User: How does a nanobody grip a surface where greasy side chains lie among charged ones? The target is bacterial TsaE, a tRNA threonylcarbamoyladenosine biosynthesis protein, and the site mixes leucine and isoleucine with glutamate and lysine across helices and loops.

Target sequence: MSTKKKLNLPQEFLTSSPEETYLLAKKFVRHFLAKREASAKKRGATLICLEGELGSGKTVFVQGLADGLGVKERILSPTFVIFKKFKLAGLKGTKKEKKGLVKWENFYHFDCYRINEPAELLALGFENIIVFPGNIVCLEWPQKIKKILSGEVFWLKFEIVGKNKRKIFFSKKFF

Starting nanobody: DVQLQASGGGSVQAGGSLRLSCVASQNVFDGLLAGWYRQVPGSQRERVALILGGTIFYAGSVEGRFTISRDNAKNSIYLQMNNLKPEDSAVYYCRAYKGRDYWGQGTQVTVSS

Computed backbone of the complex, before any changes:
Amino acid sequence: MSTKKKLNLPQEFLTSSPEETYLLAKKFVRHFLAKREASAKKRGATLICLEGELGSGKTVFVQGLADGLGVKERILSPTFVIFKKFKLAGLKGTKKEKKGLVKWENFYHFDCYRINEPAELLALGFENIIVFPGNIVCLEWPQKIKKILSGEVFWLKFEIVGKNKRKIFFSKKFF
Amino acid sequence: DVQLQASGGGSVQAGGSLRLSCVASQNVFDGLLAGWYRQVPGSQRERVALILGGTIFYAGSVEGRFTISRDNAKNSIYLQMNNLKPEDSAVYYCRAYKGRDYWGQGTQVTVSS
């Protein structure tokens, strides 16, 4: 399967294994994050929202994102602590800083499953996290906090369509 | 080079009211974040009232007493502060985020017993 198309949004993907979901996330990094232009300096953090049921592949996708970003630490869903922060040294296979591109500094992994009110994220400093353009913020269960989202976000919807098969719909949403 | 100018602070007795204003040289209050923070010397700056996305949030200690408002035509946000208490004494800073993070210079509020 060497004829895969470019990633253009919106777009739907079928994966037949956790490894395919993992590799799709690494492709997402290469296509959308490694070449993101700093000319959008008015933009805050890059938000990647993962909507889907338990077991739909969201955490596997986060593991692939983290690998693509060069994170060495083990990735587990931070359901009880709400989020984890990982410092970025540079994108895998690229120079630490490229002219005209965003300098990525931190990867945040949020799990909003246990959030009852969006105000709970403010206690964690969320408003400071989402205003910094060097941050990539990945959010599981983003529907819990839609009221405090603003601007352009990547919105990925995960569906279980078979034992090892997942459907992942990539889109952008504007709030 | 957007500048935020906070004003309306002053001295008032407990139970009194003040209205803070923050005027921007360009409208930046229609972006992701607009709000008011306060700081007592030696403490961390704390959130008082915030418009984030389409939602307004208040610190629990001021809810029901303070009201944030926004007037995009005047490039301004306001903080109406009623039933003031001595613990509300602080420097109040306005903030906006629209592509960049902007902070006002602060205005002192002093509430005496």

Expert: It has to cover the nonpolar patches while leaving nearby polar groups with partners or access to water. Every structure and binding outcome here comes from prediction, and none from measurement. Numbering is sequential along each chain, not by an antibody scheme.

User: The first round is G99R, in the binder's CDR3. Gly99 only grazes the target's Lys41, Lys42 and Arg43. What happens?

Expert: Predicted affinity holds about level, so the starting design remains the current lead. Arg99 merely brushes Lys42 and Arg43, and this basic loop offers it no opposite charge.

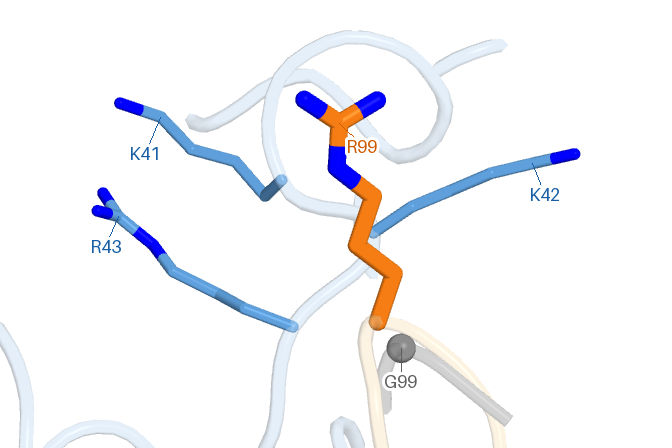
G99R near the target's Lys41, Lys42 and Arg43, with the old side chain gray, the new one orange and target residues blue. In every panel, a dashed line is a polar contact in that particular model; a bond that most other predictions lack is treated as absent in the text.

User: What about L52M/T55Y/G99E? In CDR2, Leu52 rests on the target's Ile148 and Thr55 hardly reaches Lys147, while Gly99 skims the basic loop.

Expert: Predicted affinity rises, making this the current lead. Met52 spans the target's Leu122, Glu127 and Ile148. Tyr55 covers Pro118, Ala119, Lys147 and Ile148 and hydrogen-bonds to the Ala119 backbone, while Glu99 forms a salt bridge with Arg43. Wider packing and charge pairing could both help, but no single substitution can be credited.

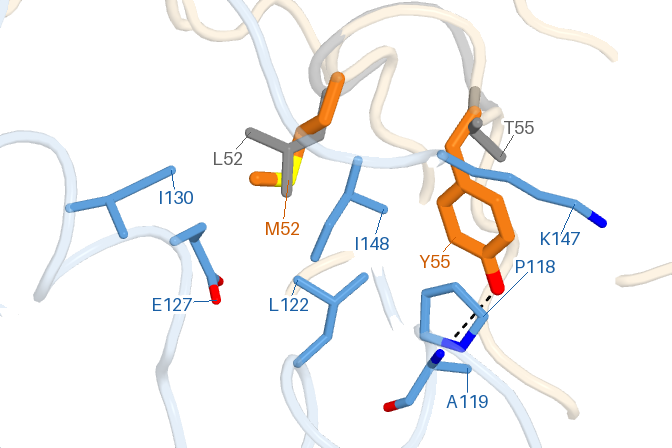
L52M and T55Y among the target's Pro118, Ala119, Leu122, Glu127, Lys147 and Ile148.

User: And F57Y? The binder's Phe57, in CDR2, lies against the target's Ala119 and Leu122.

Expert: Predicted affinity rises sharply, and Tyr57 joins the current lead. It touches the same residues, so its own contacts do not explain the gain. The binder's Leu32 and Met52 now reach the target's Ile130, and Tyr55 reaches Leu122, suggesting that the whole face settles more snugly.

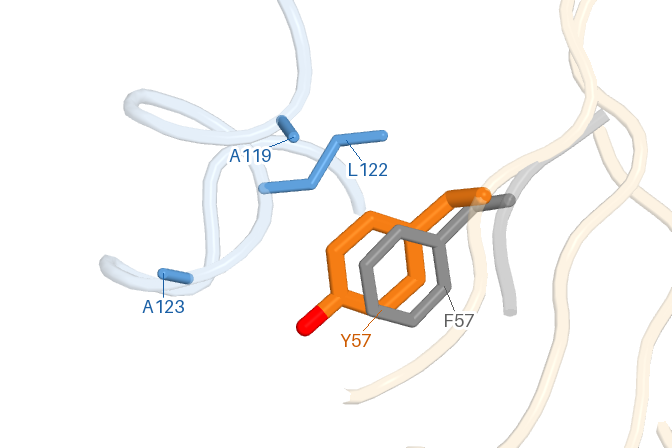
F57Y beside the target's Ala119, Leu122 and Ala123.

User: Next is L32Y/L33M/Y97N. In CDR1, Leu32 contacts the target's Ile130, Val131 and Ser150, and Leu33 contacts Glu127. CDR3's Tyr97 lies on Gly44 and Val131 and hydrogen-bonds to their backbones and that of Arg43.

Expert: This brings a steep fall in predicted affinity, and the lead stands. No reliable complex is modelled. Crowding at 32 or losing the ring at 97 might be responsible, but the effects cannot be separated.

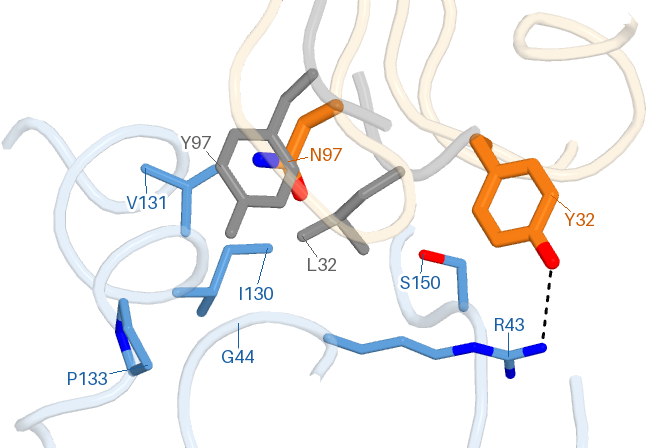
Y97N and L32Y with the target's Arg43, Gly44, Ile130, Val131 and Ser150.

User: How does M52S/Y55Q/Y57F fare? Met52 touches the target's Leu122, Glu127, Ile130 and Ile148. Tyr55 covers Pro118, Leu122, Lys147 and Ile148 and bonds to the Ala119 backbone, and Tyr57 sits on Ala119 and Leu122.

Expert: Predicted affinity falls far below the lead's, with no trustworthy pose. Serine and glutamine probably cover the hydrophobic patch poorly, though the set also undoes the favorable F57Y.

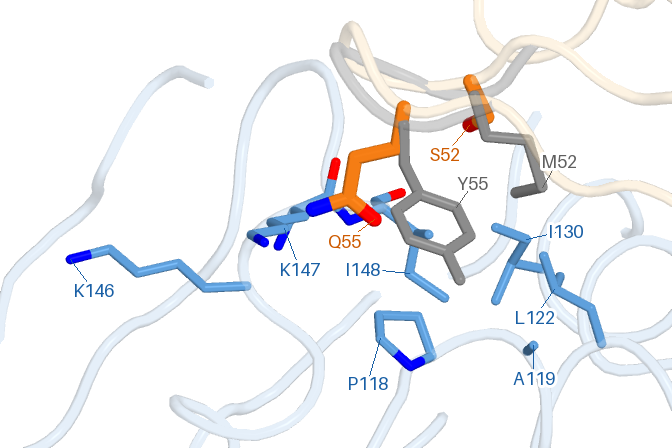
Y55Q and M52S laid onto the earlier design's pose, near the target's Pro118, Leu122, Ile130 and Ile148.

User: What about L33H alone, where the binder's leucine leans on the target's Glu127?

Expert: Predicted affinity falls heavily, so Leu33 stays. His33 still touches Glu127 and even hydrogen-bonds to its backbone. However, the binder's Tyr37 loses its hydrogen bond to Glu127, and Leu32 leaves Ile130. The new bond seems to come at the expense of the surrounding fit.

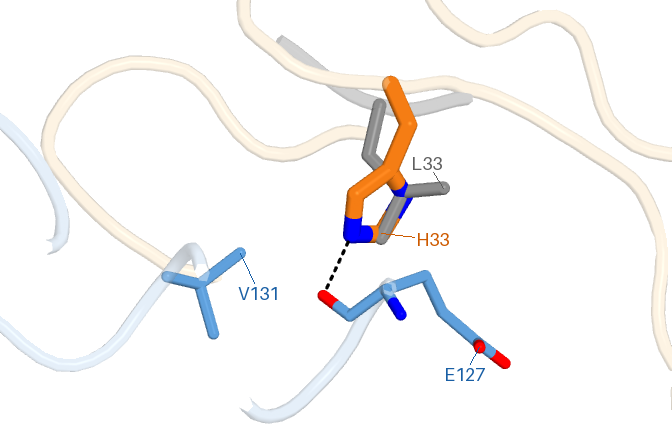
L33H beside the target's Glu127 and Val131.

User: And L33R, replacing that same leucine against the target's Glu127?

Expert: Again predicted affinity falls a long way, and no dependable pose emerges. An opposite charge nearby is not enough. The binder's framework Arg47 already pairs with Glu127, and another long cation may simply not fit.

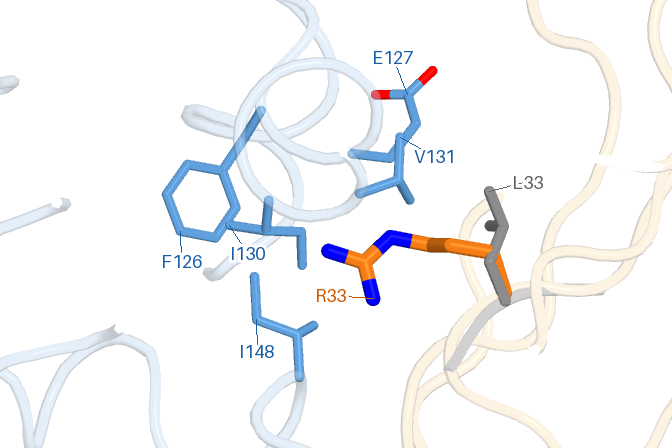
L33R laid onto the earlier design's pose, near the target's Phe126, Glu127, Ile130 and Val131.

User: Consider G53P/Y55L/Y97A. CDR2's Gly53 barely meets the target's Lys147 and Leu149. Tyr55 lies between Pro118 and Ile148, and Tyr97 on Gly44 and Val131, both making backbone hydrogen bonds.

Expert: Predicted affinity falls, leaving the lead unchanged. Pro53 touches the target's Ser150, Leu55 reaches only Ala119 and Ile148, and Ala97 keeps only Val131. The tyrosines' hydrogen bonds vanish, and Met52 slips off Leu122 and Glu127. Any of these changes could contribute.

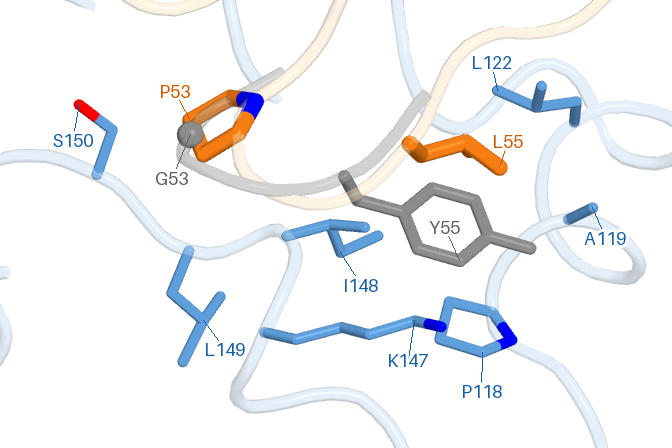
Y55L and G53P near the target's Ala119, Lys147, Ile148, Leu149 and Ser150.

User: What does Y57S do, given that Tyr57 rests on the target's Ala119 and Leu122?

Expert: It causes a large fall in predicted affinity, so Tyr57 is kept. Ser57 scarcely reaches either residue, and the binder's Arg47 stops packing against Glu127. A hydroxyl apparently needs the ring beneath it to be useful here.

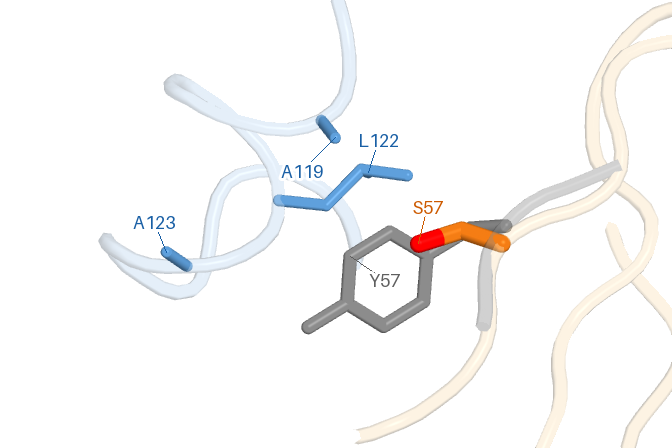
Y57S facing the target's Ala119, Leu122 and Ala123.

User: Then R95K, in CDR3, where Arg95 hydrogen-bonds to the target's Asn128?

Expert: Predicted affinity falls drastically, and the lead keeps Arg95. The variant has no convincing pose. Lysine preserves the charge, so arginine's reach and flat, hydrogen-bonding guanidinium group are probably what matter.

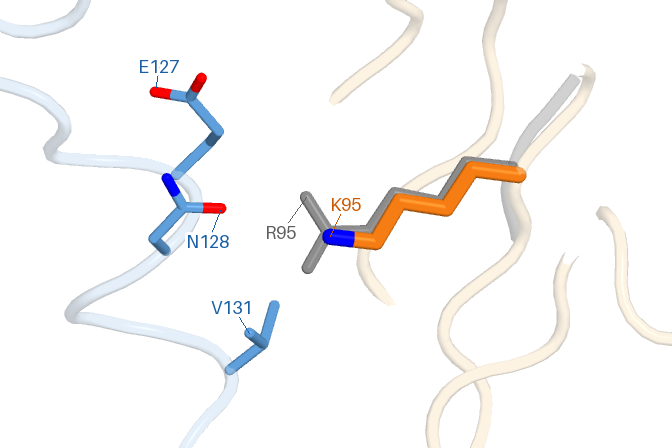
R95K near the target's Glu127, Asn128 and Val131.

User: How about L50G/G54F/Y57L in CDR2? Leu50 touches the target's Glu127, Gly54 makes a backbone-to-backbone hydrogen bond with Lys147, and Tyr57 covers Ala119 and Leu122.

Expert: The lead stays, because predicted affinity falls steeply. The placement is too uncertain to read contacts from. A cavity at 50, a strained turn at 54 and the missing ring at 57 are all possible causes.

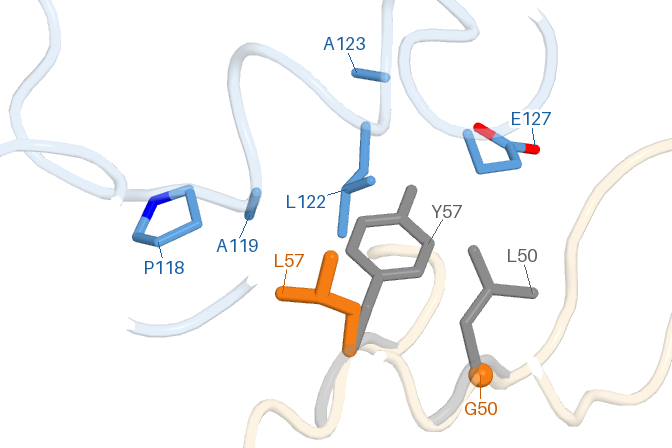
Y57L and L50G laid onto the earlier design's pose, by the target's Ala119, Leu122, Ala123 and Glu127.

User: And L33F/Y55R/D101E? Leu33 contacts the target's Glu127, Tyr55 bridges the Pro118 and Ile148 regions, and CDR3's Asp101 grazes Val131.

Expert: Predicted affinity falls markedly, so none is adopted. Phe33 touches the target's Glu127 and Val131, and Glu101 remains peripheral. Arg55 gains a salt bridge with Glu117 but gives up the tyrosine's packing, and Met52 loses Glu127 and Ile130. The ion pair may be a poor trade, though position 33 could also be responsible.

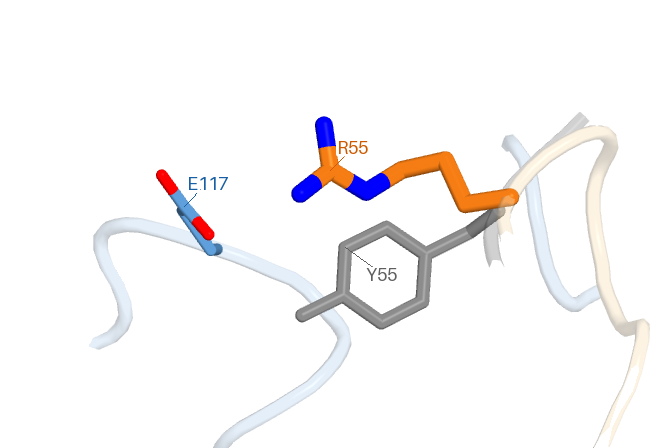
Y55R with the target's Glu117, the old binder laid onto the new pose.

User: What of M52I/Y55T/Y57F? Met52 extends from the target's Leu122 and Glu127 to Ile130 and Ile148, Tyr55 from Pro118 to Ile148, and Tyr57 over Ala119 and Leu122.

Expert: There is a large fall in predicted affinity, and the lead holds. Ile52 retains only the target's Ile148, Thr55 hardly meets Lys147, and Phe57 keeps Ala119 and Leu122. CDR2 returns nearly to its starting chemistry, and the shorter, branched side chains appear unable to span the patch.

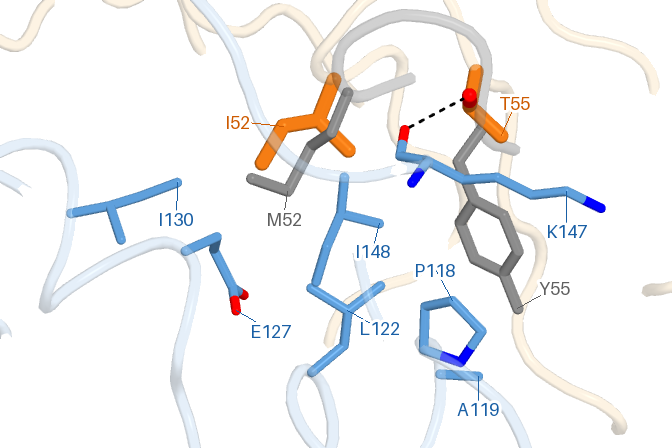
M52I and Y55T among the target's Pro118, Leu122, Glu127, Ile130, Lys147 and Ile148.

User: Now G53N, where the glycine only brushes the target's Lys147 and Leu149?

Expert: Predicted affinity rises, and this becomes the current lead. Asn53 hydrogen-bonds to the target's Leu149 backbone, and Tyr57 extends onto Ala123, although Leu32 loses Val131. A short amide plausibly secures the loop's edge without crowding it.

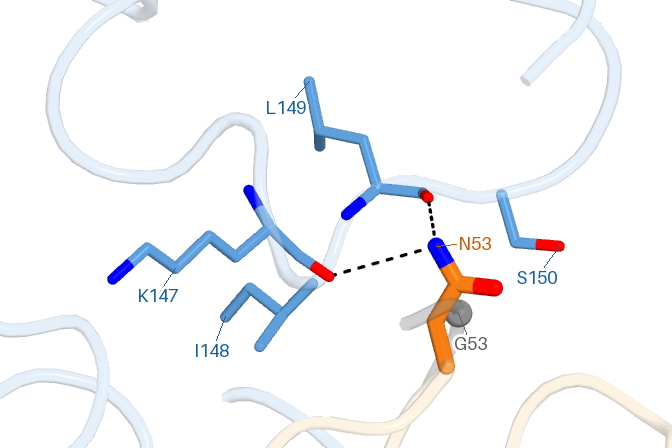
G53N beside the target's Lys147, Ile148, Leu149 and Ser150.

User: And N53R, replacing the asparagine that bonds to the target's Leu149 backbone?

Expert: Predicted affinity falls, so Asn53 remains. Arg53 keeps that bond and adds contact with the target's Ser150 and Phe175, but Met52 loses Ile130 and Tyr57 loses Ala123. Its bulk may shift CDR2 away from the central patch.

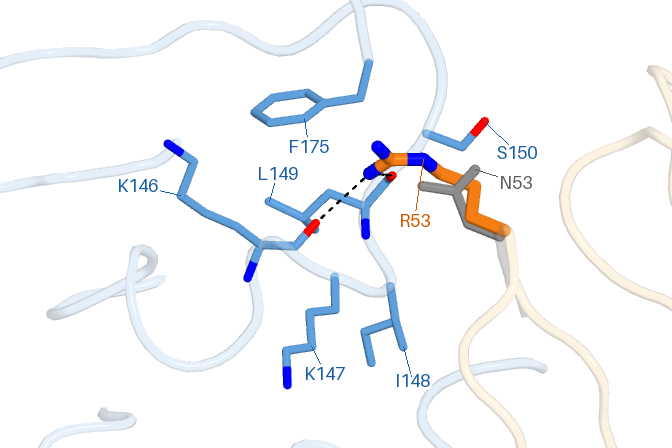
N53R near the target's Lys147, Leu149, Ser150 and Phe175.

User: Which design is best overall, and what does this target want?

Expert: The best carries L52M/G53N/T55Y/F57Y/G99E, with a confidently modelled interface and predicted affinity far above the start.

Final sequence: DVQLQASGGGSVQAGGSLRLSCVASQNVFDGLLAGWYRQVPGSQRERVALIMNGYIYYAGSVEGRFTISRDNAKNSIYLQMNNLKPEDSAVYYCRAYKERDYWGQGTQVTVSS

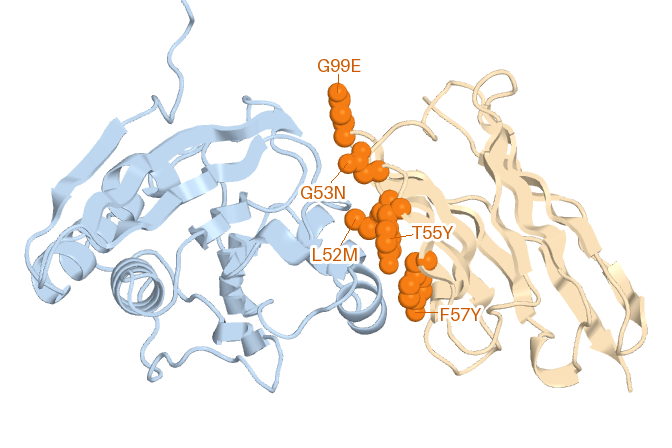
The whole final complex, with the target pale blue, the binder pale orange and side chains that differ from the start as orange spheres.

The predictions favor broad CDR2 coverage of the target's Ala119, Leu122, Ile130 and Ile148, using flexible methionine at 52 and tyrosines at 55 and 57. A compact amide at 53 suits the Leu149 backbone. Of these, only the choices at 53 and 57 are supported by single substitutions.

They also favor keeping Leu33 against the target's Glu127, which the binder's Tyr37 and Arg47 engage, and Arg95 at Asn128. Leu32 and Tyr97 cover Ile130 and Val131, though neither is tested alone. Glu99's role is less certain, since it finally touches Lys41 without the Arg43 salt bridge.

The changes to avoid, by these predictions, are histidine or arginine at 33, lysine at 95, arginine in place of Asn53, and smaller side chains over the hydrophobic patch. A new polar contact tends to help only when the surrounding packing survives.